Interviewer: The starting design is a nanobody against an S24 family peptidase from Alphaproteobacteria.

Target: MHNADIRQRLDRMIRDRGSDYASLSRIIGRNPAYIQQFIKRGVPRRLSELDRKRLAQHFGIPESQLGAPESAPARPPAESLLPSSISYPSPQSALAIPFLDVGASAGDGTDPDSEKHTAALLFEPRYARTLASANPTALSAITVTGDSMFPTLSDGDQIIVDTADSARLRDGIYVIRVDGALLVKRLSLHPATRRLSIRSDNSSYPSYDNVDPADVEIIGRVRWVGRTLT

Starting design: QVQLVESGGALVQPGGSLRLSCAASGFTERLNPMRWYRQAPGKEREWVATIERGGGLTAYEDSVKGRFTISRDDARNTVYLQMNSLKPEDTAVYYCAKRYFEMRTGESSESWGQGTQVTVSS

How does it sit?

Designer: Numbering each chain sequentially, the binder's CDR3 loop lays F101 against target I198, Y208, V211 and D215, and M103 against target V178, L183, K185 and Y208. Binder R99 and K98 form salt bridges with target D215 and E217, respectively. CDR1 rests on target R177, A214, E217 and I219, while R53 in CDR2 hydrogen-bonds to the target backbone at P213 and V216. All structures and effects here are computed predictions, unconfirmed by experiment.

Interviewer: Call the best design so far the parent sequence. What do the binder mutations F27Y and R99Y do to it?

Designer: The modelled interaction gets much weaker, with no reliable placement. In the parent sequence, F27 lies against target R177 and R99 pairs with target D215. Tyrosine cannot supply that salt bridge, a plausible cost, though either mutation could be responsible.

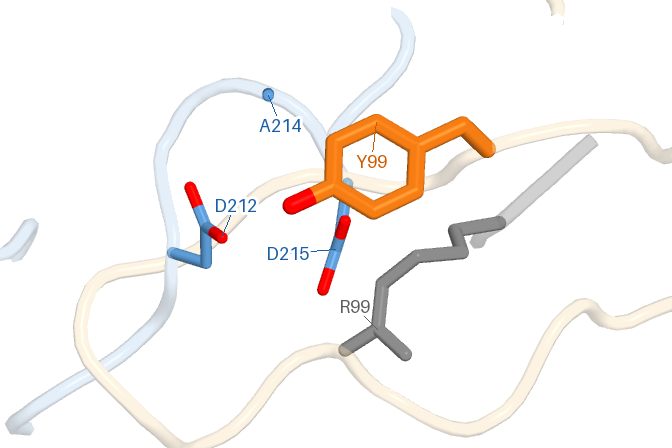
R99Y laid onto the parent pose near target D212, A214 and D215, with the old side chain gray, the new one orange and target residues blue. Here and below, any dashes link polar atoms that lie close in one sampled model; the discussion ignores those that don't recur across predictions.

Interviewer: What about F27P with F101R?

Designer: This mutant is far weaker in the model and has no dependable pose. Arginine puts a charge where F101 meets a largely hydrophobic target patch, while proline removes the ring beside target R177 and restricts the CDR1 backbone. Both could hurt.

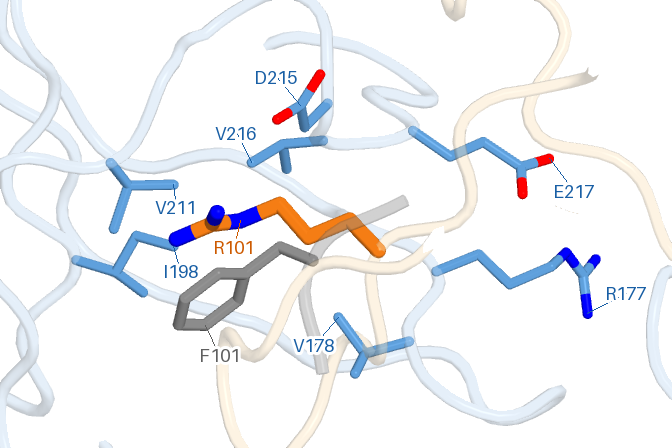
F101R laid onto the parent pose among target residues including I198, V211 and D215.

Interviewer: And K98R with S108M?

Designer: The predicted interaction weakens sharply, leaving the new contacts uncertain. Arginine keeps the charge that K98 offers target E217, but changes its shape. Methionine is larger than S108 and lacks its hydroxyl, which suits hydrogen bonding to target D215. This mutant cannot separate the two effects.

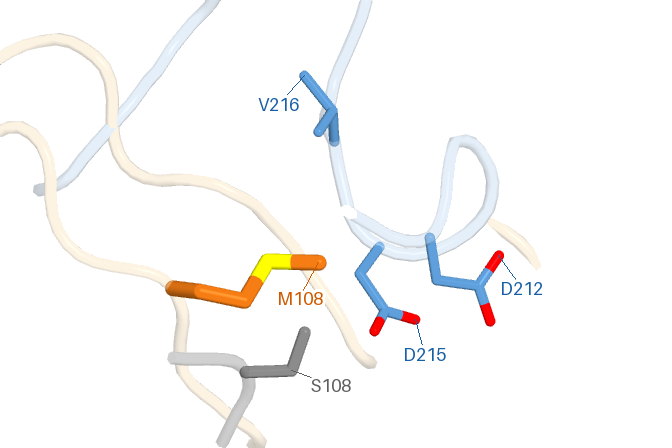
S108M laid onto the parent pose beside target D212, D215 and V216.

Interviewer: How do M103L and G106Y fare?

Designer: They make the modelled interaction much weaker, and no convincing pose emerges. Branched leucine may fit against target V178, L183 and Y208 less well than flexible methionine. G106 only grazes target Y208, so tyrosine there could also crowd the site or distort CDR3.

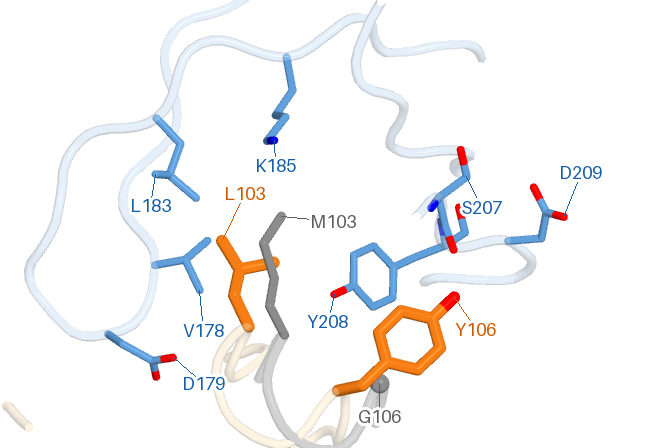
M103L and G106Y laid onto the parent pose near target V178, L183, K185 and Y208.

Interviewer: What happens with E102S alone?

Designer: The modelled interaction gets stronger, and this mutant becomes the parent sequence. E102, in CDR3, holds a negative charge near target D179. Serine hydrogen-bonds to that aspartate instead, probably turning repulsion into attraction. The binder's M103 backbone and R104 also gain contact with D179, although binder N32 loses touch with target E217.

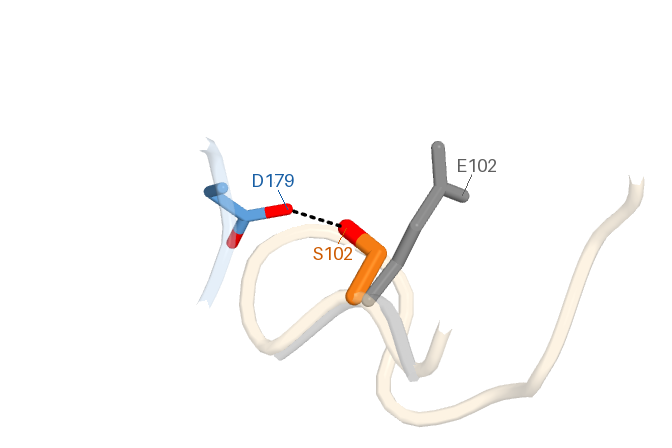
E102S beside target D179.

Interviewer: What about T28I with E110T?

Designer: Together they strengthen the predicted interaction, and both carry forward. Neither original residue has a steady target contact. I28, in CDR1, now just brushes target R177, T110 in CDR3 still has no steady partner, and binder N32 returns to target E217. These small changes do not clearly explain the gain or assign it to either mutation.

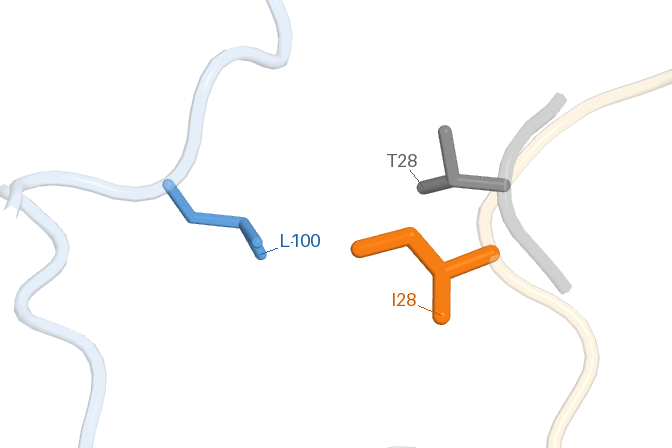
T28I near target L100, with the earlier binder laid onto the new pose.

Interviewer: And P33Y?

Designer: Predicted strength is essentially unchanged, so the parent sequence keeps proline. Either ring at this CDR1 position rests on target A214. Tyrosine finds no additional partner, and binder N32 slips off target E217.

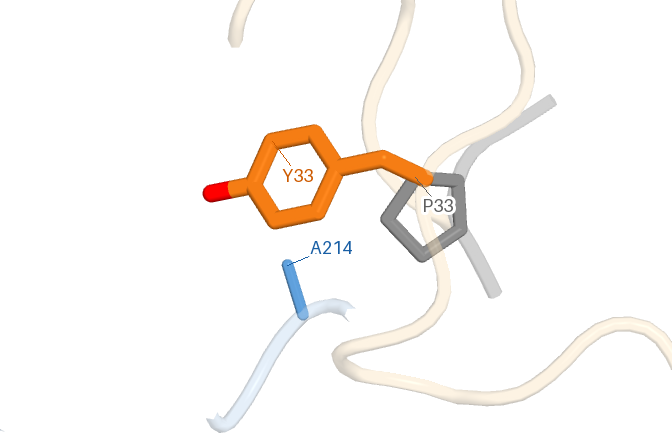
P33Y beside target A214.

Interviewer: How does G106T with S108N compare?

Designer: It is weaker in the model. N108 retains serine's hydrogen bond to target D215, and T106 presses on target Y208, which glycine hardly reaches. Binder M103 gains contact with target I198 but loses its backbone hydrogen bond to Y208. The added bulk may nudge CDR3 out of its preferred fit.

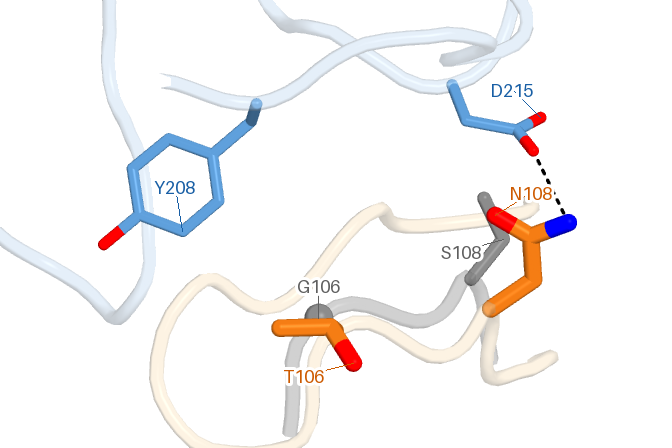
S108N and G106T with target Y208 and D215.

Interviewer: What does S108Y do by itself?

Designer: The modelled interaction gets far weaker, and the binder cannot be placed with confidence. This isolates position 108: serine fits against target D215 and hydrogen-bonds to it, and an aromatic ring is probably too large for that space.

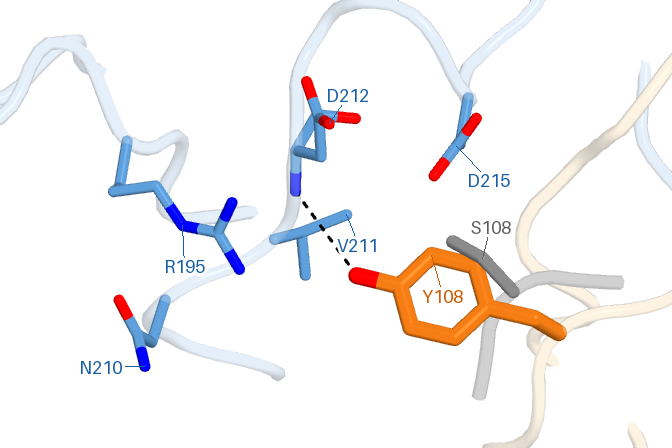
S108Y near target R195, N210, V211, D212 and D215.

Interviewer: And R30P with S108Q?

Designer: Predicted binding is much weaker, with no trustworthy pose. Glutamine can hydrogen-bond, but may be too long to replace serine beside target D215. R30 only skims target T163, yet proline could reshape CDR1, so the cause remains open.

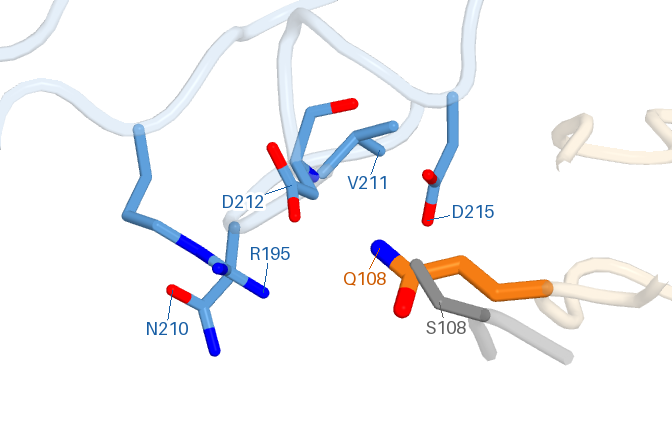
S108Q near target R195, N210, V211, D212 and D215.

Interviewer: What comes of R30S with M103I?

Designer: The computed interaction weakens. I103 keeps the backbone hydrogen bonds to target D179 and Y208 but loses methionine's contact with target L183, and binder R104 leaves D179. S30 trades a faint contact with target T163 for faint ones with S166 and I218, while binder L31 gains target I218. Isoleucine's shorter reach may matter, though it is not isolated here.

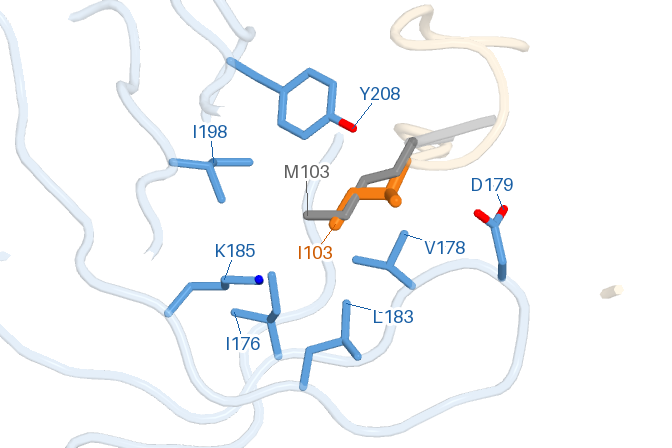
M103I among target residues including V178, D179, L183 and Y208.

Interviewer: How about F101L?

Designer: That mutation alone makes the modelled interaction far weaker, and the pose becomes uncertain. Leucine is still hydrophobic, so the target patch of I198, Y208 and V211 seems to need the size or flat shape of phenylalanine as well.

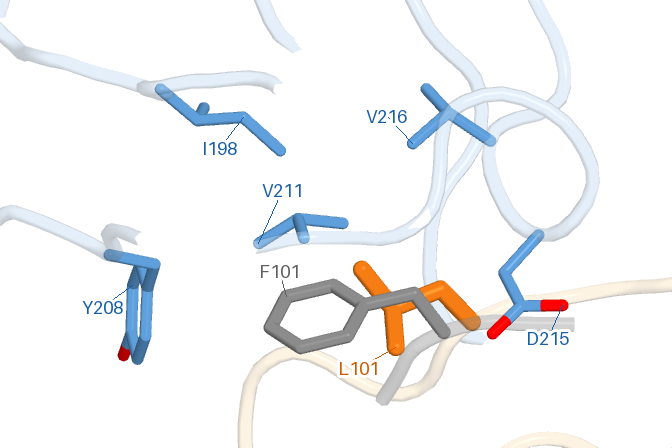
F101L with target I198, Y208, V211, D215 and V216.

Interviewer: And F27A with M103I?

Designer: The prediction is a weaker interaction. In the current parent sequence, F27 lies against target R177 and I219, and alanine holds neither. I103 keeps methionine's partners this time, including target L183. The missing ring is a plausible cause, but both mutants containing isoleucine here fall behind, so it may contribute too.

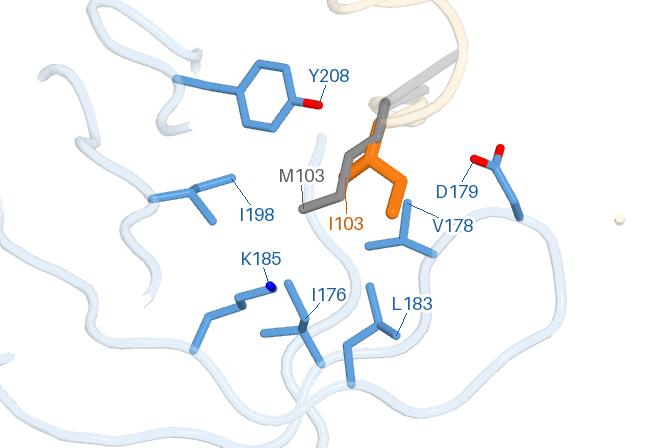
M103I with target residues including V178, L183, K185 and Y208.

Interviewer: What does S108K do?

Designer: Modelled binding gets much weaker, without a credible placement. Lysine might seem a natural partner for target D215, which serine hydrogen-bonds to. As with the other replacements at this position, however, the extra size appears hard to accommodate.

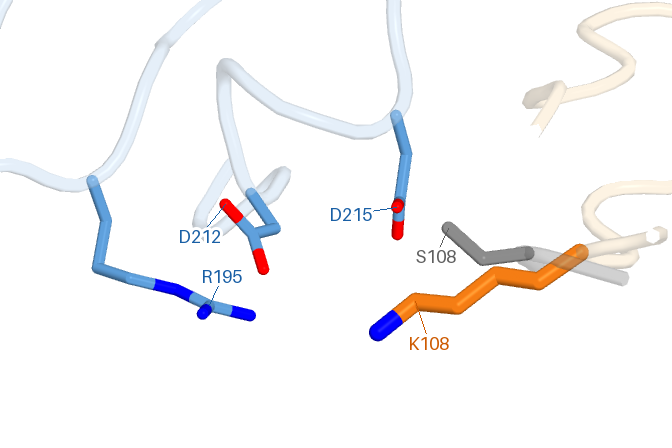
S108K near target R195, D212 and D215.

Interviewer: What about E29V with N32M?

Designer: The modelled interaction gets much stronger, and both CDR1 mutations are kept. Valine has no steady target contact, but removes a negative charge near target E217. Where asparagine meets only E217, methionine lies along target D215, V216 and E217. The pose shifts: binder I28 gains a backbone hydrogen bond to E217, binder L31 settles against target E217 and I219, and binder K98 loses its salt bridge. Less repulsion and broader packing may both help, though their shares are unknown.

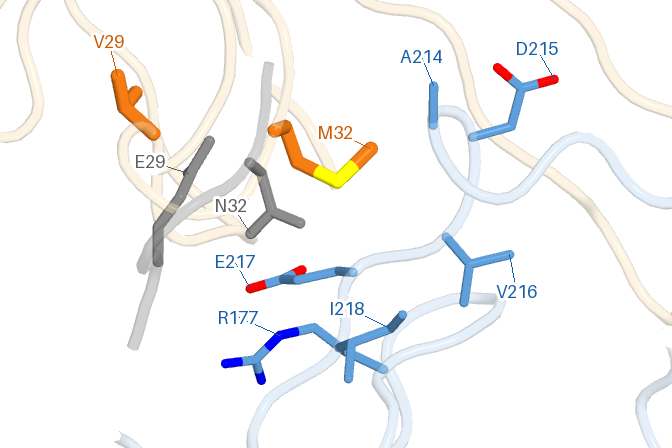
N32M and E29V near target residues including R177, D215, V216 and E217.

Interviewer: Which design ranks best overall?

Designer: The one carrying T28I, E29V, N32M, E102S and E110T. Its interface is confidently predicted, and its modelled interaction is far stronger than that of the starting design.

Final design: QVQLVESGGALVQPGGSLRLSCAASGFIVRLMPMRWYRQAPGKEREWVATIERGGGLTAYEDSVKGRFTISRDDARNTVYLQMNSLKPEDTAVYYCAKRYFSMRTGESSTSWGQGTQVTVSS

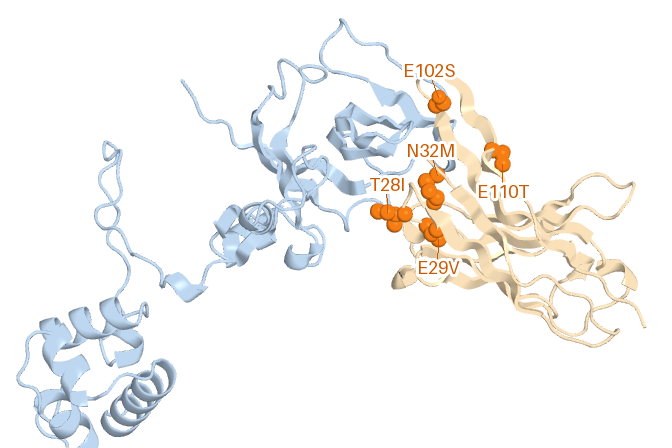
The whole final complex, with the target pale blue, the binder pale orange and side chains that differ from the start as orange spheres.

Interviewer: So what does this target want from a binder?

Designer: The predictions favor well-fitted hydrophobic side chains in CDR3: phenylalanine at 101 against target I198, Y208 and V211, and probably methionine at 103 against target V178, L183, K185 and Y208. Beside them, they favor small hydrogen-bonding residues, with serine at 102 for target D179 and at 108 for target D215. The best design also keeps binder R99 paired with D215 and binder R53 bonded to the target backbone, though neither is tested alone.

In CDR1, the predictions favor an uncharged residue at 29 together with methionine at 32 along target D215 to E217, while position 33 accepts proline or tyrosine. They disfavor acidic side chains close to target D179 and probably E217, larger residues at binder position 108, and giving up the aromatic ring at 101.